Editing a nanobody against an iron-molybdenum cofactor biosynthesis domain protein

The target was a dinitrogenase iron-molybdenum cofactor biosynthesis domain-containing protein from the FCB group of bacteria, possibly a single domain of it.

Target sequence: MQKFKVAFATDNGKTFMSRHFGDAEYYYIYEIDNKNAEFIKKISNTTEEEEDVHADPKKAKGISNLLLEENVSVVVSKIFGPNIKRIKKKFVCIVVKDEELDTGIRKVCESIGKIYEEWEKGEDRKHLSF

Starting nanobody sequence: EVQLVESGGGLVQPGGSLTLSCAASGFLSESLVVAWYRQAPGKKRELVAGILLTFIVRYMDSVKGRFTISRDNAKNSVYLQMNSLRAEDTAVYYCATGDPGAFDSDDDDDYSLWGQGTLVTVSS

This is the structural model for those sequences.
């Protein structure tokens, strides 16, 4: 059965925030199939170090690269902003309207087949809305 | 008043398996986190696994791939399937409930209702 590592953009691990995907305080990584969602880890967003970015360019490593290093294939947020054009080449991007993270997690779990179909398109993929 | 009762502990050989059960005497909302903790003699209680709803799960690193938490709302019960048991898994195992905020915390103070514990001994 298809299984993905999925990152959820959030400030608190419980609700989605109303800012762009790249602006979240944290990214909660779950490993999700059609039965379960297993919490793997929480990643802090390095952009909180923006005042230090110009002093140490290595700390400006993008969140997309950090998520790729964790083998994330799917990203979930209320809002992606213009960067979705770039992000969707690397990930399946899922836009949700829900406030609660656990509702978004359930929707991913229930839609694994649709997510797999979009993942298989590679760089031709479009975002999904749940 | 809701009470939690653990069962299924016992003596098992290394590499063996056990299934622990946590039965609630009253309604156990699926919005509550249920966790398994364990405590070896002379050590602090440590989180083993947690479940929110029926499908959102978490494991400590040392048990990942060997232990499986599950929840059966019809039986008002939560289970811990323990496979490939090792001597270091020897402990008293407790189930506990907490509000959803407890799910991503290791702090046992976030759990307000605890069972009495069931002893698991892994020894040749």
């Amino acid at each position: 059965m298809q299984k993905f590592k999925v990152a959820f953009a959030t400030d608190n691990g419980k609700t989605f925030m109303s800012r762009h995907f790249g602006d979240a305080e944290y990214y909660y990584i779950y490993e999700i199939d059609n039965k379960n969602a297993e919490f793997i880890k929480k990643i802090s967003n390095t952009t909180e170090e923006e005042e230090d970015v110009h002093a140490d360019p290595k700390k400006a490593k993008g969140i997309s690269n950090l998520l790729l290093e964790e083998n994330v294939s799917v990203v979930v947020s209320k809002i992606f902003g213009p960067n979705i054009k770039r992000i969707k080449k690397k990930f399946v991007c899922i836009v949700v309207k829900d406030e609660e993270l656990d509702t978004g997690i359930r929707k991913v779990c229930e839609s694994i087949g649709k997510i797999y179909e979009e993942w298989e398109k590679g760089e031709d993929r479009k975002h999904l809305s749940f | 008043e809701v009470q939690l009762v653990e069962s299924g502990g016992g003596l098992v050989q290394p590499g063996g398996s056990l299934t622990l059960s946590c039965a609630a005497s009253g309604f156990l909302s699926e919005s509550l986190v249920v966790a398994w903790y364990r405590q070896a003699p002379g050590k602090k209680r440590e989180l083993v696994a947690g479940i929110l709803l029926t499908f959102i799960v978490r494991y400590m690193d040392s048990v990942k791939g060997r232990f499986t938490i599950s929840r059966d709302n019809a039986k008002n019960s939560v289970y811990l399937q323990m496979n490939s048991l090792r001597a270091e898994d020897t402990a008293v195992y407790y189930c506990a409930t907490g509000d959803p905020g407890a799910f991503d915390s290791d702090d046992d103070d976030d759990y307000s209702l605890w069972g009495q514990g069931t002893l698991v001994t892994v020894s040749s």

The site on the target combined strands (Y28, Y30 and A37 to I40), a helix face (D102, I105, R106 and C109) and loops (K14, K35 and N36). Numbering is sequential along each chain and follows no antibody scheme. All structures and outcomes here were computed, and nothing was measured.

In the starting model, the binder's CDR2 paired its backbone with the target strand and rested against the helix, while CDR3 reached target Y28 and F39. Each round edited the working design, the best binder so far.

Round 1 tried L53Y+F55L+F103M+D104R. Binder L53 had touched target D102, and F55 target I105, R106 and C109. In CDR3, F103 had leaned on target F39, and D104 had hydrogen-bonded to target Y28. The variant was predicted to perform worse than the starting design and was dropped. Its placement on the target was uncertain, so the contacts could not explain the loss or single out an edit.

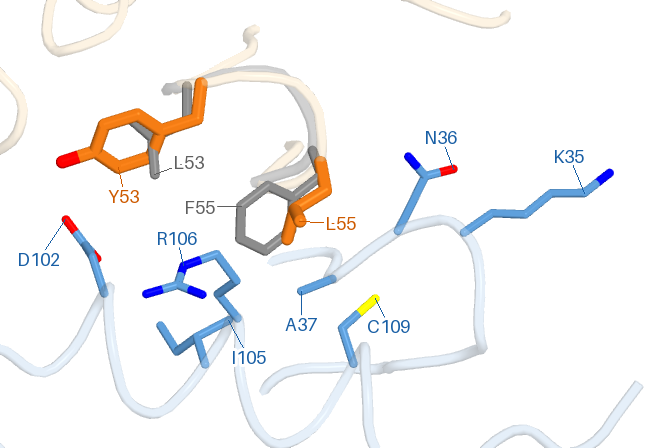
F55L and L53Y near target D102, I105, R106 and C109, with old side chains gray, new ones orange and target residues blue. In every panel, a dashed line is a polar contact in that particular model; a bond that most other predictions lack is treated as absent in the text.

Round 2 tried L53K+G101S. Binder L53 lay against target D102, while G101 in CDR3 grazed target K14. The pair produced much weaker predicted binding and was discarded. Lysine beside an aspartate looks attractive, but no reliable bound arrangement emerged to show whether they met.

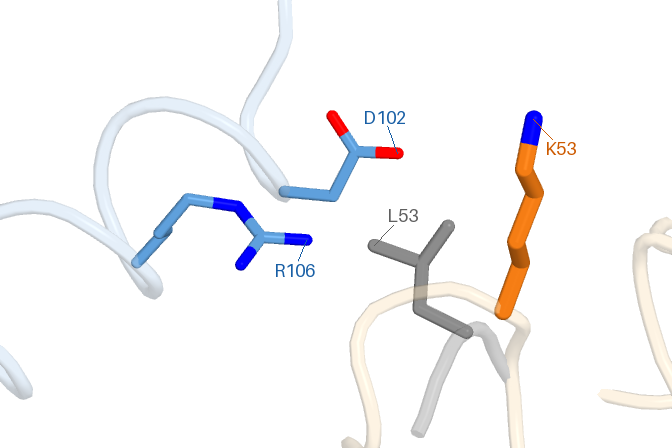
L53K near target D102 and R106, with the variant laid onto the earlier design's pose.

Round 3 made the single CDR3 edit D104P, replacing the aspartate that both touched and hydrogen-bonded to target Y28. The modelled hold on the target was far firmer, and this became the working design. Proline gave up the hydrogen bond but lay against both target Y28 and F39. Its nonpolar ring probably suited these aromatics better than a charge that is costly to take out of water, and it may also have stiffened the loop.

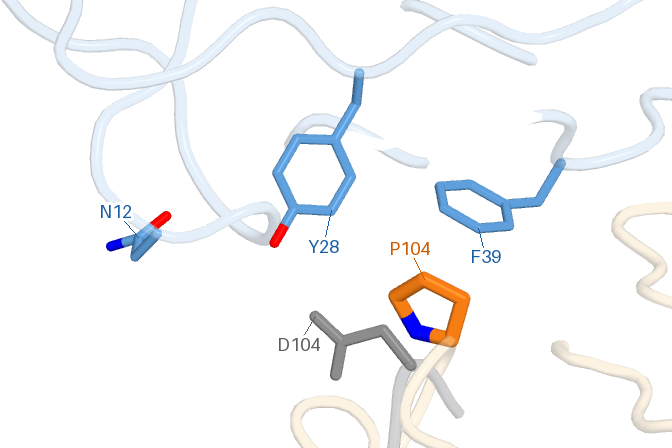
D104P beside target Y28 and F39.

Round 4 tried F55Q+I56F+V57H+G101E. Binder F55 sat on the helix, I56 touched target Y30, D102 and I105, V57 made backbone hydrogen bonds with target A37 and F39, and G101 skimmed target K14. After these edits the binder was expected to bind far more loosely, so none was kept. It could not be placed with confidence. Changing the shape or polarity of three adjacent hydrophobic residues plausibly disrupted the CDR2 fit.

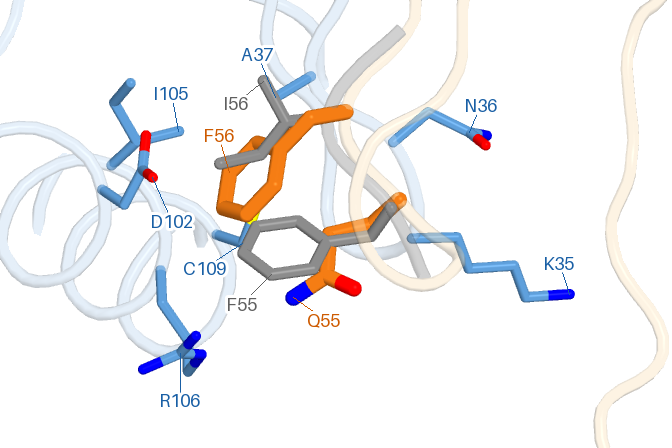
F55Q and I56F near target A37, D102, I105, R106 and C109.

Round 5 tested R58L in CDR2, where arginine rested on target F39. The variant was computed to bind about as strongly as the working design, which stayed unchanged. Leucine hardly reached F39, suggesting that neither this contact nor the positive charge contributed much.

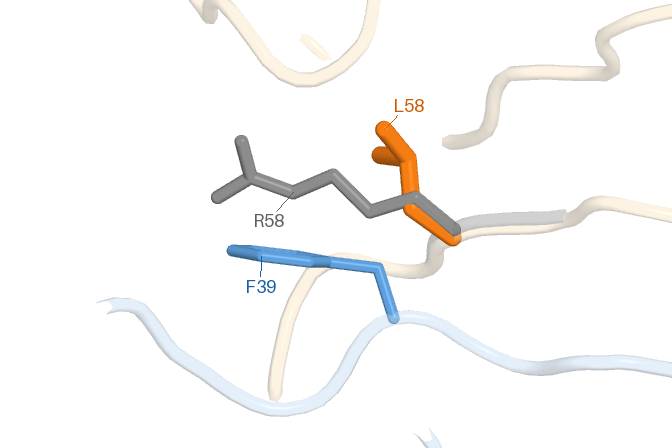
R58L beside target F39.

Round 6 tested F55N. The phenylalanine covered target I105, R106 and C109, and its backbone bonded to that of target A37. The variant was predicted to perform far worse and was set aside. No dependable pose was found, but this single edit isolated position 55: a small polar amide presumably could not replace a broad hydrophobic ring on the helix.

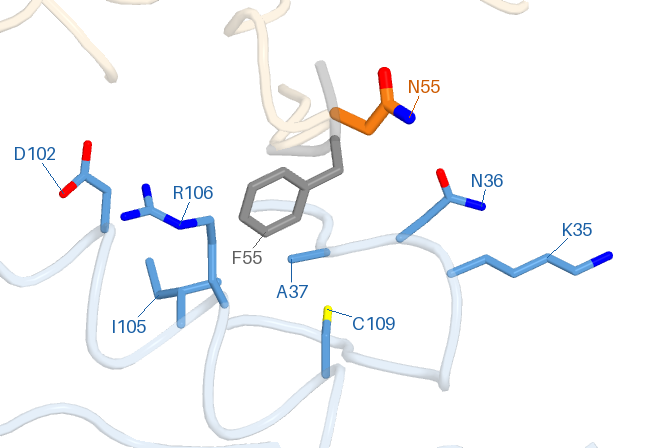
F55N near target A37, I105, R106 and C109.

Round 7 tried F55M+I56V, changing the ring on the helix and the isoleucine that touched target Y30, D102 and I105. The result was much weaker predicted binding, and the working design stood. M55 kept the backbone bond but lost target C109, and V56 touched only target Y30. CDR3 also shifted, gaining hydrogen bonds to target G13, K14 and Y30 while losing packing against the aromatics. Hydrophobic character alone seemed insufficient without the size and shape to cover the helix, although the two edits were not separated.

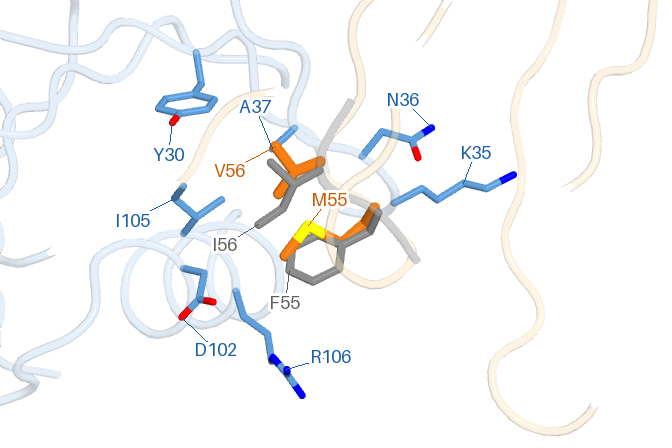
F55M and I56V near target Y30, D102, I105 and R106.

Round 8 tried L53K+P100S. Binder L53 touched target D102, while P100 in CDR3 had no lasting contact. After these edits the binder was expected to bind more tightly, and both joined D104P in the working design. K53 formed a salt bridge with target D102. Binder A102 gained hydrogen bonds to target G13 and Y30 and contact with target L101, while binder I56 and F103 left target Y30 and P104 left target Y28. The charge pair, a freer CDR3 or both may have helped. L53K had also been part of the round 2 loss, so its company evidently mattered.

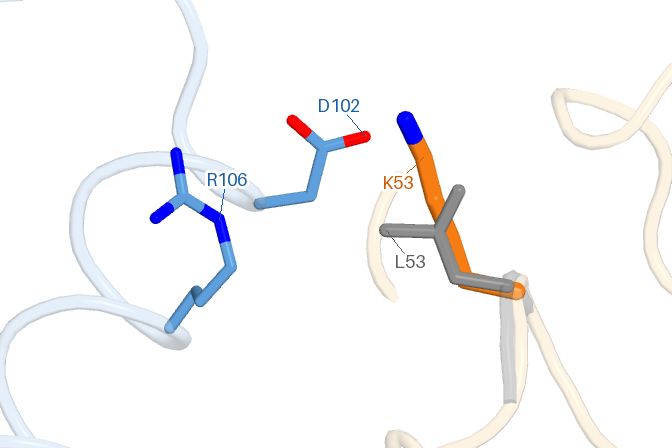
L53K near target D102 and R106.

Round 9 tested S31D, at a CDR1 serine with no persistent target contact. Judged against the working design, the modelled hold was neither firmer nor looser, and the edit was left out. D31 sat near the like charge of target D102 at no apparent cost, perhaps because water screened the repulsion or binder K53 offset it.

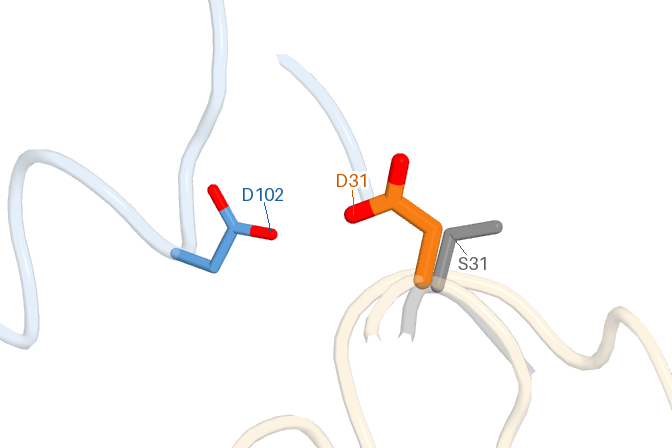
S31D near target D102.

Round 10 tried R58F+P104D. Binder R58 touched target F39, while P104 had no steady contact in this working design. The variant was computed to bind far less strongly and was rejected. F58 still met F39, and D104 touched target Y28 and F39 and regained its hydrogen bond, but binder A102 lost its contacts with target G13, Y30 and L101. In light of round 3, removing proline was the likelier cause, possibly through loop shape, though R58F could have contributed.

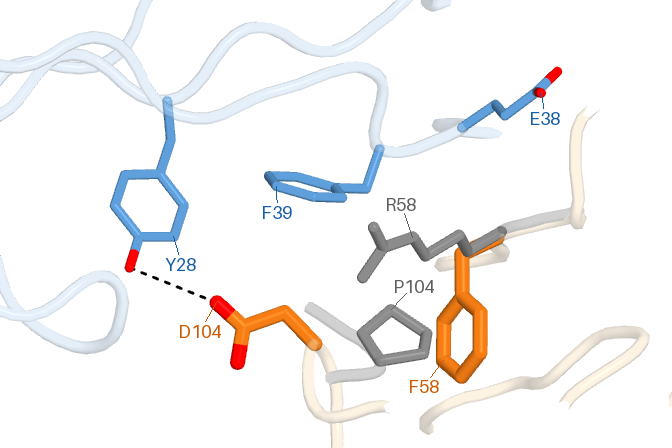
P104D and R58F near target Y28, E38 and F39.

Round 11 tested G101Y, where glycine only brushed target G13 and K14. The variant was predicted to perform worse than the working design and was not kept. Tyrosine made fuller contact with both residues, so the contacts did not explain the decline. A bulky ring may have strained this part of CDR3.

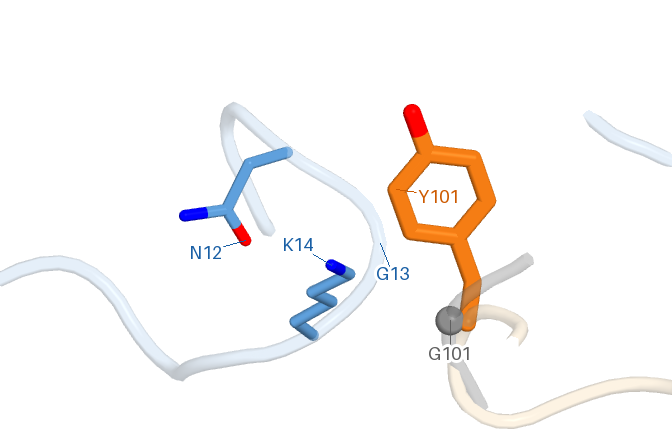
G101Y beside target N12, G13 and K14.

Round 12 tried S31D+L32R+R58L+G101S. Binder S31 and L32 had no stable contacts, R58 lay on target F39, and G101 grazed target G13 and K14. The combination produced tighter predicted binding, and all four edits entered the working design. D31 approached target D102, R32 found no steady partner, and L58 and S101 made only glancing contact. Elsewhere, binder I56 and F103 returned to target Y30 and P104 to target Y28, while binder A102 lost its contacts. The benefit may therefore have come indirectly, through restored packing on the aromatics. No one edit could be credited, and S31D and R58L had each been neutral alone.

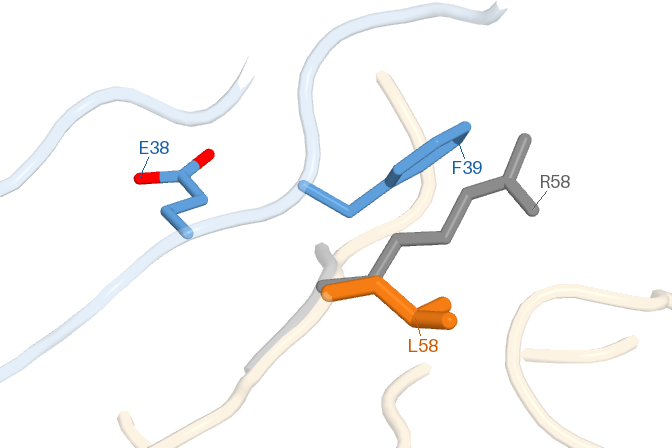
R58L near target E38 and F39.

Round 13 tried L58V+S101T, at residues lightly touching target F39 and K14, respectively. The modelled hold was about as firm as before, so the working design remained. V58 settled against F39, and T101 still only skimmed K14. Both positions appeared to tolerate conservative changes.

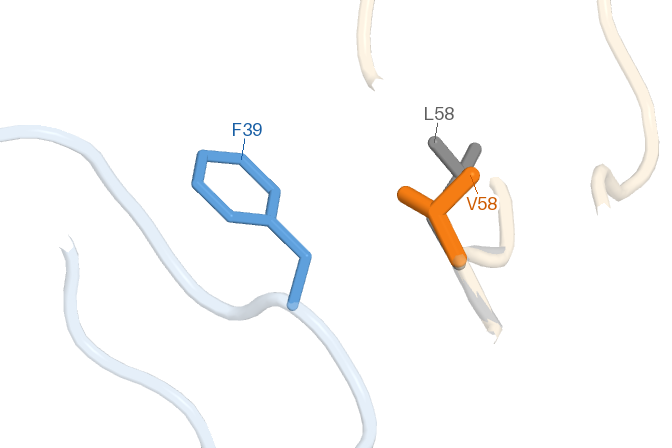
L58V beside target F39.

Round 14 tried F55D+I56L+S100G+S101Y. Binder F55 and I56 covered the target helix and Y30, S100 made a backbone hydrogen bond to target K14, and S101 brushed that lysine. After these edits the binder was expected to bind far more loosely, and they were discarded. No trustworthy complex emerged. A charge on the hydrophobic helix patch was a plausible cause, and tyrosine at binder position 101 had already been unfavorable alone.

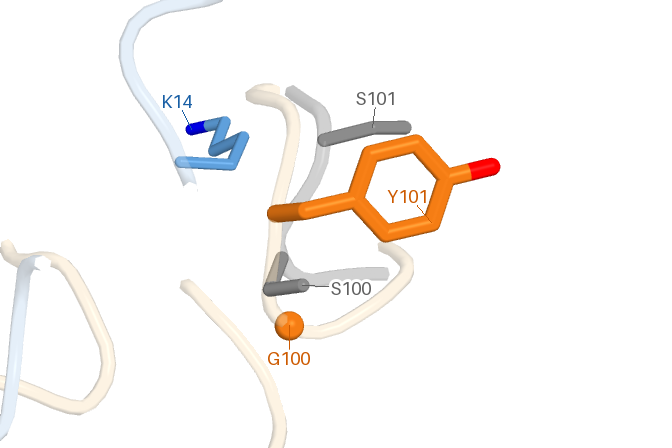
S101Y and S100G near target K14, with the variant laid onto the earlier design's pose.

Round 15 tried V57I+P104D. Binder V57 paired with the target strand and touched target E38, while P104 lay on target Y28 and F39. The variant was computed to bind less strongly and was not adopted. I57 kept the backbone bonds but touched target N36 instead of E38. D104 hydrogen-bonded to Y28 and lost F39, and binder F103 left target Y30. New contacts, binder L58 on target F39 and a salt bridge from binder D99 to target K14, did not compensate. This again fitted a preference for proline, although V57I was never tested alone.

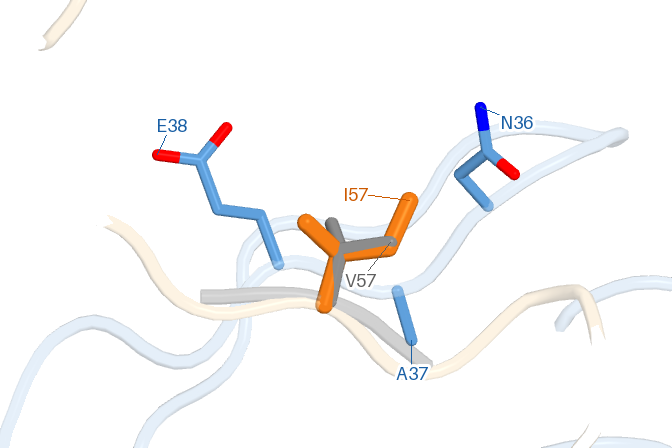
V57I near target N36, A37 and E38.

The best design overall was that of round 12, carrying S31D+L32R+L53K+R58L+P100S+G101S+D104P. It was predicted to bind far better than the start, with a confidently modelled interface.

Final sequence: EVQLVESGGGLVQPGGSLTLSCAASGFLSEDRVVAWYRQAPGKKRELVAGILKTFIVLYMDSVKGRFTISRDNAKNSVYLQMNSLRAEDTAVYYCATGDSSAFPSDDDDDYSLWGQGTLVTVSS

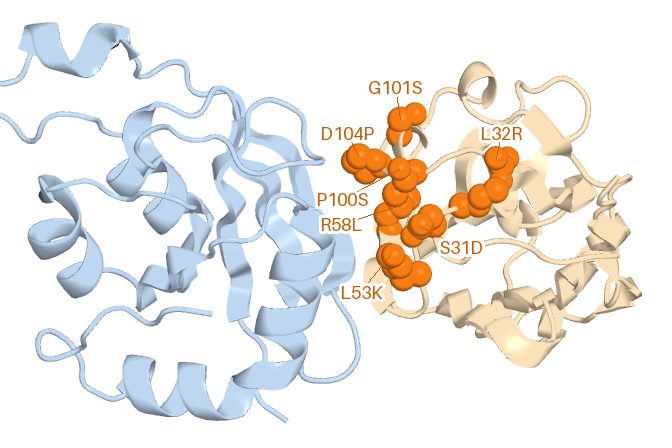
The final complex, with the target pale blue, the binder pale orange and side chains that differ from the start as orange spheres.

Taken together, the predictions favored a binder anchored by CDR2: aromatic F55 on the target helix, I56 spanning that helix and target Y30, and V57 pairing its backbone with the target strand. Around this core, binder K53 formed a salt bridge with target D102, though it helped only in combination, and the unedited binder Y59 and K64 engaged target E38. In CDR3, the predictions favored proline at 104, the clearest single gain, with F103 beside it on the target's aromatic patch and a small residue at 101. Binder positions 31 and 58 were more forgiving. The changes to avoid were polar or smaller replacements in the F55 and I56 pair, tyrosine at 101 and aspartate at 104, even when they brought an extra contact or hydrogen bond.